Interviewer: What surface does this minibinder cover on RecO, the bacterial DNA repair protein?

Designer: A largely helical face, where exposed hydrophobic side chains lie among charged ones. All structures and outcomes here are model predictions, not experimental results.

Interviewer: The target sequence is: MARLPPGAPVRGGAGVPAARAPLRRRGGGRGVGVTSKGALYRDHGIVLRTYKLGEADRIIVFATEHHGKVRAVAKGVRKTRSKFGSRLEPTSHVALQLYQGRELDIVTQAESVDHFRPIREDLDRFGRAVAMLEAVDQMAMEREDNPRLYQMLLGALRSLAAHDSPLVVAGFYWKLLAQEGFRPELDVCVSCGEDAELVAFDLMEGGTLCRVCRSGVPISPGALEVMRRILGGQLATALAEPESDLTREVDHLAARAMEHHIERRLRSVGLLDRG

The starting binder is: MLTKEEIRERIKRFKGNPEYPLEVEDTTDEELKLYEELAREFIKENADKLDWDSWYEFVKLFREVKKERRKKKK

Predicted structure:
């Protein structure tokens, strides 16, 4: 649950190095802006989540290209015909100017790079995009540069905007887990090493189990093959699968695996059609 | 049985308002099909105007409609 930020100086307009923030003097120095905690900076971001703040403002959570996950205040976004409009809603890919604060930055400018209209106008794609945004929000570290995560999310949103797929979320989740060090074992039983008749998936150990060792979640041979394609460089082939009980099985397992690793329920996964 | 226009009005009124419940469990499969079709139409026409909270609540309604349709087909 987000806390209300302490009051921070706000700068409007184009960036000027000698920010409005209170000036500090160092025995006659020209340390303007150095000690004010205020500096304008630019980045690109994808809106992951928003929170209401007071009567007219919102806190926006961005996955940024160069500054990791950033939380920033968008002043007046709820009260007026905001200059931000809908540019700061989840999924939006934006070019940003931000003012660095102590705990929260301040959005001073936002220009749309991609609105992802094909996603926003399609309820199925919207639900899928939200599931991906939530996972990134839960896994991304604040203010730790992770341009690969940013590019992965951006690529997934672009793919979803171009073509809907019942496996885009599962593909993203498995790829994200693999990138974060939790690649599932799909070729041998994680209990005994047997490489035949892999019939179940162990969420705790993160891999398949043979018929003798089986416990956890049953997995069909077809679902296992789809997962191998996703993680074995054939994602495009996997994304072409038509919706079926098979894709629902893969999607369900991916959601359970992601929830297991982040140790909490994903709100947005309940929005997906998991039959 | 609800008409197409009555369903449209419920979708418009629901628009992210949790105080206006939509009771899909008591509707026919044909009515639920209309809910799904009209919800898709509404989102397509209003995609640029819905805020996040409205989108989230509306997707919850859409999920409930799809879930109930599967139950009625079984």
């Amino acid at each position: 649950m987000a806390r209300l930020p302490p009051g921070a100086p706000v700068r409007g307009g184009a960036g000027v190095p000698a920010a409005r923030a209170p000036l500090r003097r160092r025995g006659g120095g020209r340390g303007v802006g150095v000690t004010s905690k205020g500096a304008l900076y630019r980045d690109h971001g994808i809106v992951l989540r928003t929170y209401k703040l007071g009567e007219a403002d919102r806190i926006i959570v961005f996955a940024t290209e160069h500054h990791g996950k950033v939380r920033a205040v968008a002043k007046g976004v709820r009260k007026t015909r905001s200059k931000f409009g809908s540019r700061l809603e989840p999924t939006s890919h934006v070019a940003l100017q931000l003012y660095q604060g102590r705990e929260l930055d301040i959005v001073t400018q936002a220009e749309s790079v991609d609105h992802f209209r094909p996603i926003r106008e399609d309820l199925d794609r919207f639900g899928r995009a939200v599931a991906m945004l939530e996972a990134v929000d839960q896994m991304a570290m604040e203010r730790e540069d992770n341009p690969r995560l940013y590019q992965m999310l951006l690529g997934a949103l672009r793919s979803l905007a171009a073509h809907d797929s019942p496996l885009v979320v599962a593909g993203f989740y498995w790829k994200l887990l693999a990138q974060e060090g939790f690649r599932p074992e799909l070729d041998v039983c994680v209990s005994c090493g047997e490489d035949a008749e892999l019939v179940a998936f162990d969420l705790m150990e993160g891999g398949t189990l043979c018929r003798v060792c089986r416990s956890g979640v049953p997995i069909s041979p077809g679902a296992l093959e789809v997962m191998r394609r996703i993680l074995g460089g054939q994602l495009a082939t996997a994304l072409a699968e038509p919706e079926s009980d098979l894709t629902r099985e893969v999607d369900h397992l991916a959601a359970r695996a992601m929830e297991h690793h982040i140790e909490r329920r994903l709100r947005s996964v309940g929005l997906l059609d998991r039959g | 049985m609800l008409t197409k226009e009555e369903i449209r009005e419920r979708i418009k009124r629901f628009k992210g308002n949790p105080e206006y419940p939509l009771e899909v469990e008591d509707t026919t499969d044909e009515e639920l099909k209309l809910y799904e079709e009209l919800a898709r139409e509404f989102i397509k026409e209003n995609a640029d105007k819905l805020d996040w909270d409205s989108w989230y609540e509306f997707v919850k309604l859409f999920r409930e409609v799809k879930k109930e349709r599967r139950k009625k087909k079984k």

Would D53->F, in the binder's third helix, hurt its grip?

Designer: Yes, predicted binding weakens. D53 forms a salt bridge with the target's K52, on a strand. Phenylalanine cannot pair with that charge, which may explain why the variant has no reliable pose.

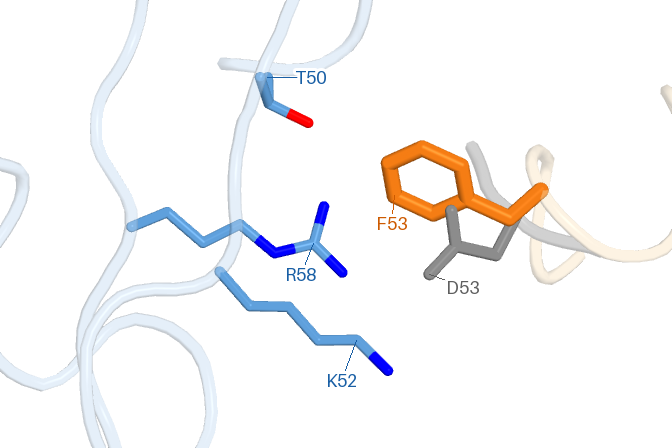
D53->F near target K52 and R58, with the old side chain gray, the new one orange and target residues blue. Here and below, any dashes link polar atoms that lie close in one sampled model; the text goes by what most predictions agree on, which may be fewer bonds.

Interviewer: Compare R40->W, in the second helix, with the starting design. Which binds more tightly?

Designer: The starting design, by prediction. R40 pairs with the target's D124. Tryptophan puts a bulky, neutral ring in place of that positive charge, and the binder's placement becomes uncertain.

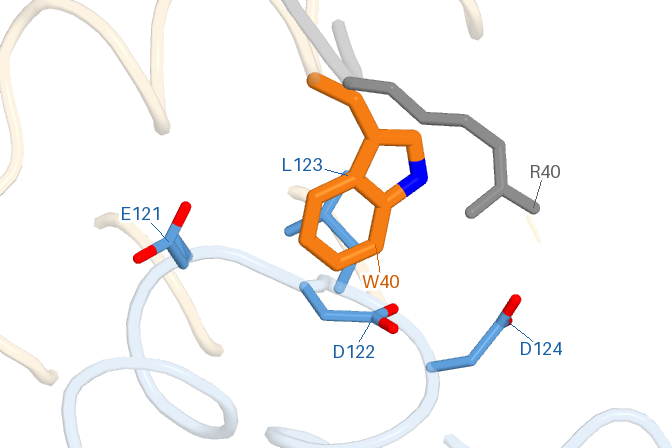
R40->W beside target L123 and D124.

Interviewer: What happens to affinity with K60->L, in the third helix?

Designer: Predicted affinity rises sharply, making this the current lead. K60 rests against the target's L271, whereas L60 only grazes R49, V130 and E134. The binder shifts: its D53 gains a salt bridge to the target's R58 and its Y56 meets R49, while its W55 loses packing. The benefit probably comes from this repositioning more than from leucine's own contacts.

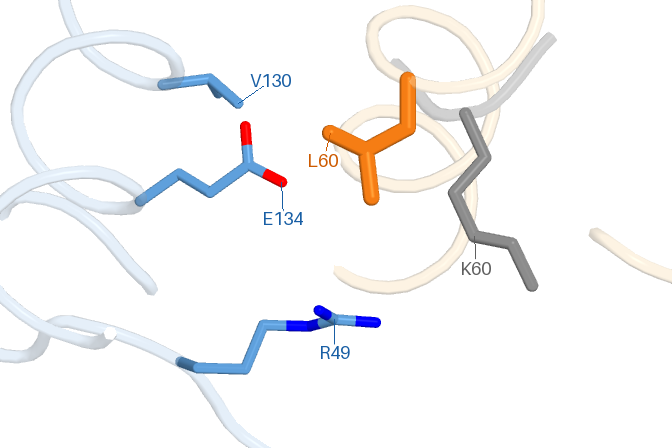
K60->L with target R49, V130 and E134.

Interviewer: Would E57->G, in the same helix, loosen the hold?

Designer: Yes, modelled binding is far weaker. E57 pairs with the target's R49, but glycine makes no lasting contact and tends to destabilize helices. The pose moves, and the binder's D48 also loses its salt bridge to the target's R117.

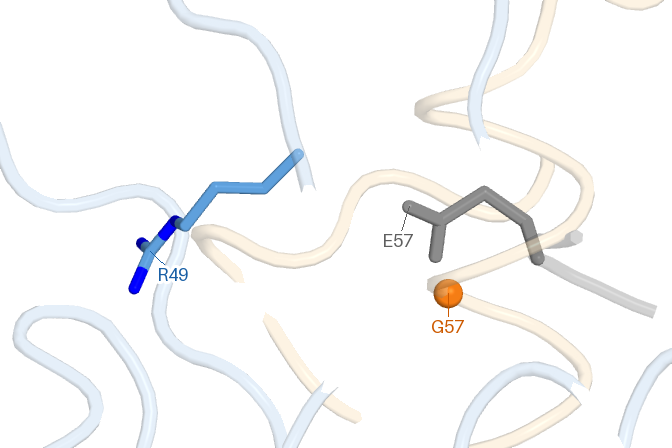
E57->G near target R49.

Interviewer: Which binds more tightly, the current lead or D48->E, in the second helix?

Designer: The current lead is predicted to. Both acids pair with the target's R117. With the longer glutamate, some contacts appear elsewhere and others vanish, including the binder's F58 against the target's L123. The contacts offer no clear explanation.

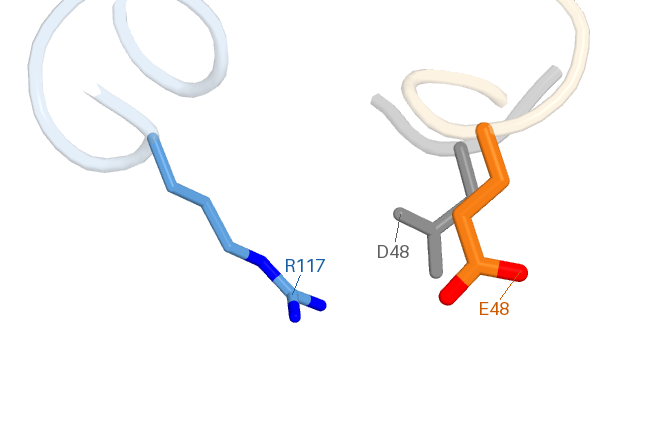
D48->E beside target R117.

Interviewer: What does E36->Q, also in that helix, do to affinity?

Designer: Computed affinity falls steeply. E36 only brushes the target's L123, yet with glutamine no dependable pose emerges. Such a faint contact doesn't account for the loss.

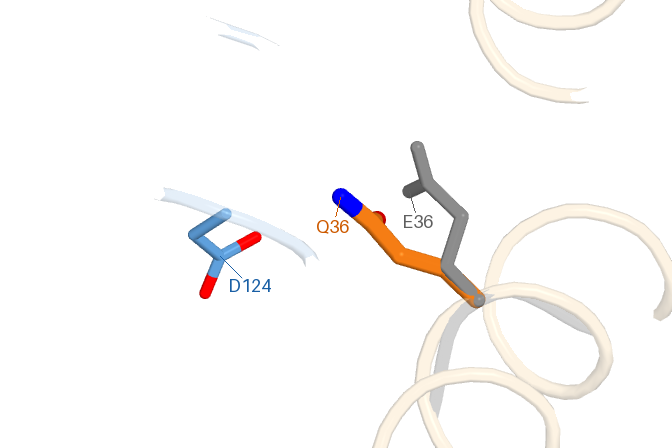
E36->Q near target D124.

Interviewer: Would R63->Y, in the third helix, hurt?

Designer: Yes, binding is expected to weaken greatly. In the current lead, R63 forms a salt bridge with the target's E134. Tyrosine lacks both the charge and the flexibility, a plausible reason the complex can no longer be modelled with confidence.

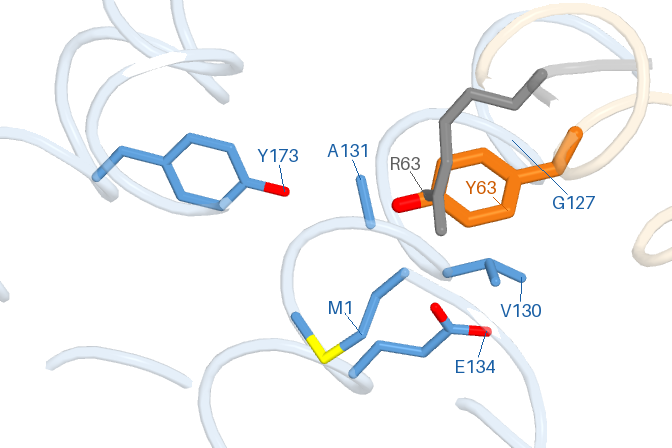
R63->Y among target G127, V130, A131 and E134.

Interviewer: How does D48->Q compare with the current lead?

Designer: The current lead wins by a wide predicted margin. Glutamine cannot form a salt bridge with the target's R117, and the pose becomes doubtful. Since the similarly sized glutamate keeps the bridge and suffers less, charge seems to matter here, with aspartate's shorter reach perhaps fitting best.

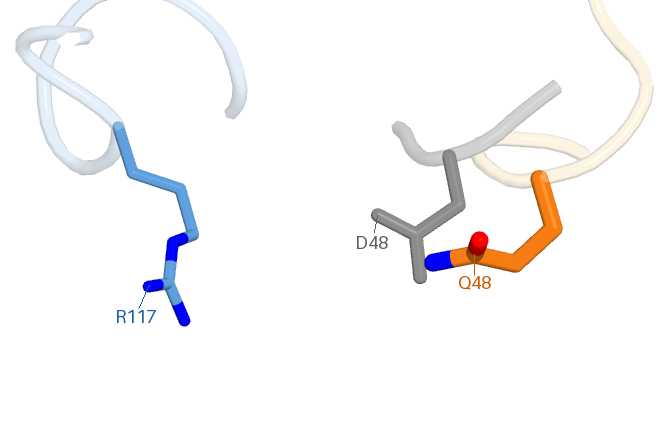
D48->Q beside target R117.

Interviewer: What happens with R40->K + A47->V + W55->R, spanning both helices?

Designer: Predicted affinity rises, and this variant becomes the current lead. K40 keeps arginine's contacts with the target's L123 and D124. The larger V47 touches the target's R120 as well as E121, which alanine already reaches. Where W55 skims the target's F126, R55 packs against it and pairs with E89, despite the nearby positive R120.

The binder's Y56 also trades packing on the target's R49 and P90 for a hydrogen bond to E134. The mutations arrive together, so none can be credited alone.

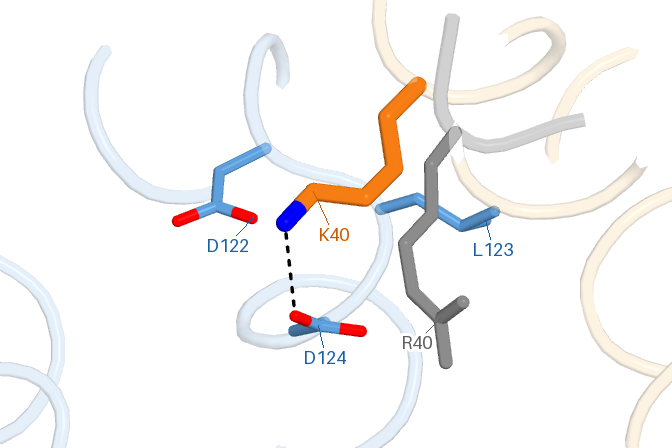
R40->K beside target D122, L123 and D124.

Interviewer: Would W52->Y, in the third helix, weaken the grip?

Designer: No, it improves predicted binding and is carried forward. Both rings lie against the target's E89, P90 and F126. A smaller ring may fit there more comfortably, though the unchanged partners don't establish that.

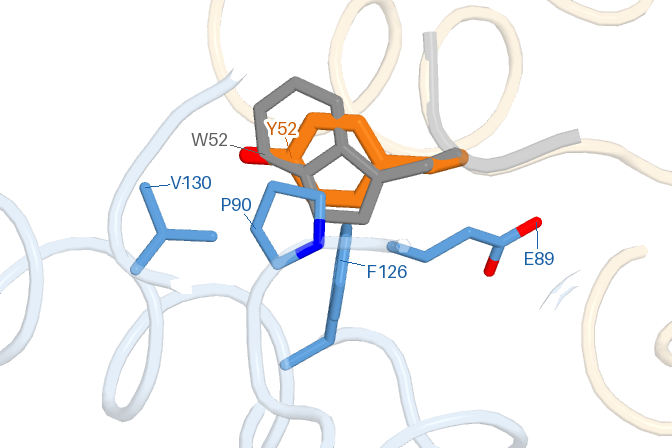
W52->Y with target E89, P90, F126 and V130.

Interviewer: Which binds better, the current lead or K67->E, further along that helix?

Designer: Neither; they look equivalent in the predictions, so K67 stays. Neither lysine nor glutamate holds a consistent contact with the target, which probably makes the charge reversal tolerable.

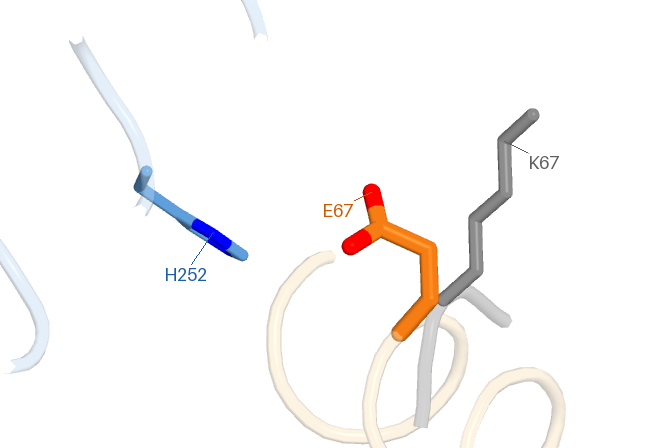
K67->E near target H252.

Interviewer: And what happens to affinity with R70->H, near that helix's end?

Designer: Computed affinity holds steady, and the current lead stands. R70 just skims the target's H252, and histidine makes no regular contact, so there seems to be little to lose.

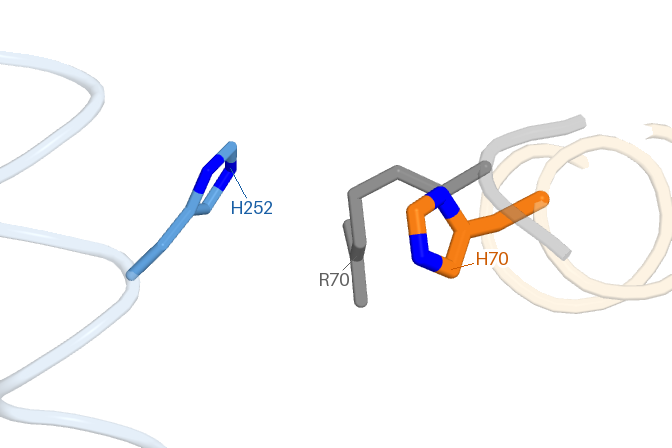
R70->H near target H252.

Interviewer: Would R63->L hurt binding?

Designer: Yes, predicted binding weakens. Leucine gives up the salt bridge to the target's E134 and finds no stable partner. The binder shifts, and its K40 loses a bridge to the target's D122. Both neutral replacements at 63 lose ground, suggesting that the positive charge helps anchor this helix.

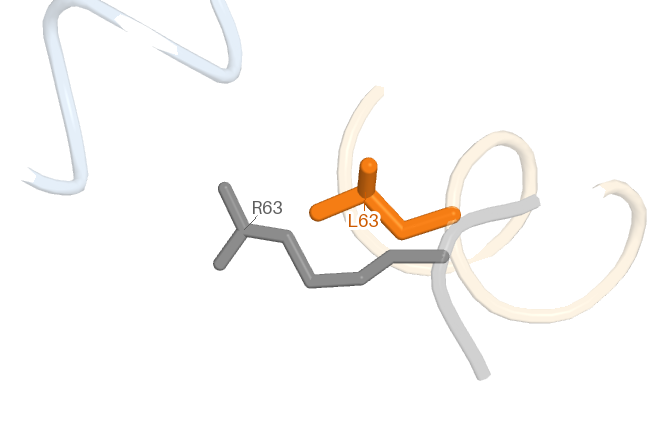
R63->L, with no target residue close enough to be drawn.

Interviewer: Compare Y52->F with the current lead. Which is tighter?

Designer: They are predicted to be about level, so tyrosine remains. Phenylalanine keeps the packing on the target's E89, P90 and F126 and adds V130. The hydroxyl looks dispensable, consistent with ring size being what separates these two from tryptophan.

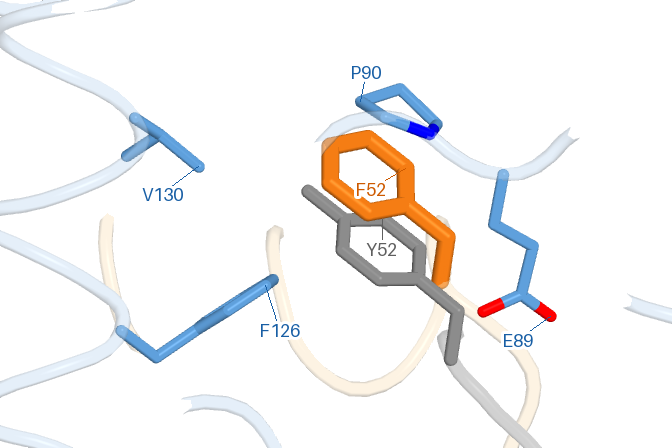
Y52->F with target E89, P90, F126 and V130.

Interviewer: What happens with I43->N + V59->S + K74->E?

Designer: Predicted affinity falls. In the second helix, I43 packs against the target's E121 and L123; asparagine keeps L123 and hydrogen-bonds to the backbone of R120 and E121. In the third, V59 covers the target's F126 and G127, while serine keeps only F126. At the binder's tail, K74 sits near the like-charged target R256, and glutamate finds no steady partner.

The binder's K40 and R63 also lose their bridges to the target's D122 and E134. Making hydrophobic contacts polar could be the cost, but the mutations' effects cannot be separated.

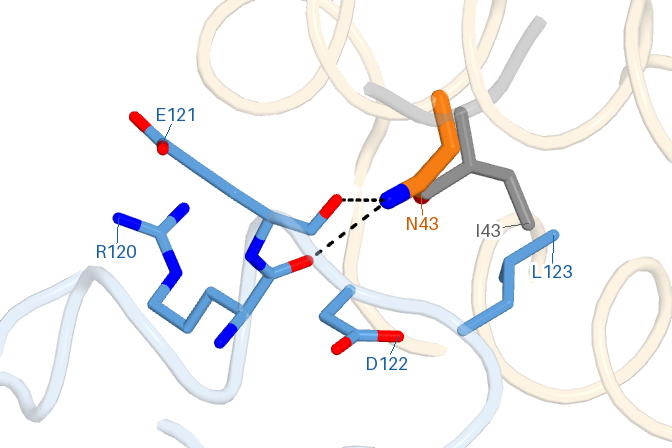
I43->N beside target R120, E121, D122 and L123.

Interviewer: Which design comes out best overall?

Designer: The one carrying R40->K + A47->V + W52->Y + W55->R + K60->L. Its predicted binding is far better than at the start, and its interface is modelled confidently.

Its sequence is: MLTKEEIRERIKRFKGNPEYPLEVEDTTDEELKLYEELAKEFIKENVDKLDYDSRYEFVLLFREVKKERRKKKK

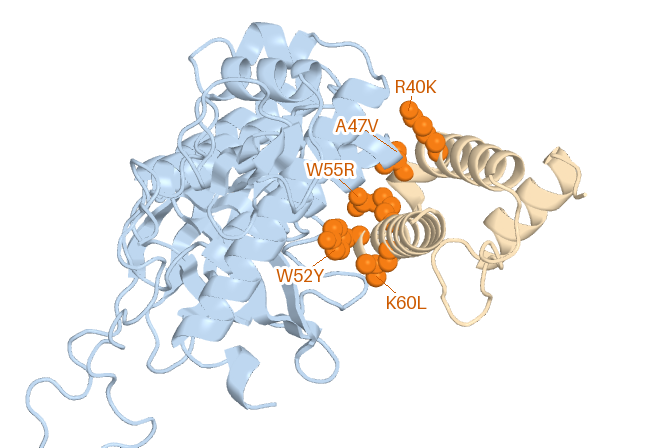
The final complex, with the target pale blue, the binder pale orange and side chains that differ from the start as orange spheres.

Interviewer: What does this target want from a binder?

Designer: The predictions favor nonpolar cover for the target's L123, F126 and V130, supplied by the binder's I43, F62, V59 and Y56, with V47 alongside. They prefer tyrosine or phenylalanine to tryptophan at 52, and leucine to lysine at 60.

Around that patch, they favor complementary charges: the binder's K40, R55 and R63 facing the target's D122 and D124, E89, and E134, respectively, and its D48 and D53 facing R117 and R58.

They argue against neutral replacements at binder positions 40, 48, 53 and 63, lengthening D48, glycine at 57, glutamine at 36, and possibly polar residues at 43 and 59. Positions 67 and 70 appear more forgiving.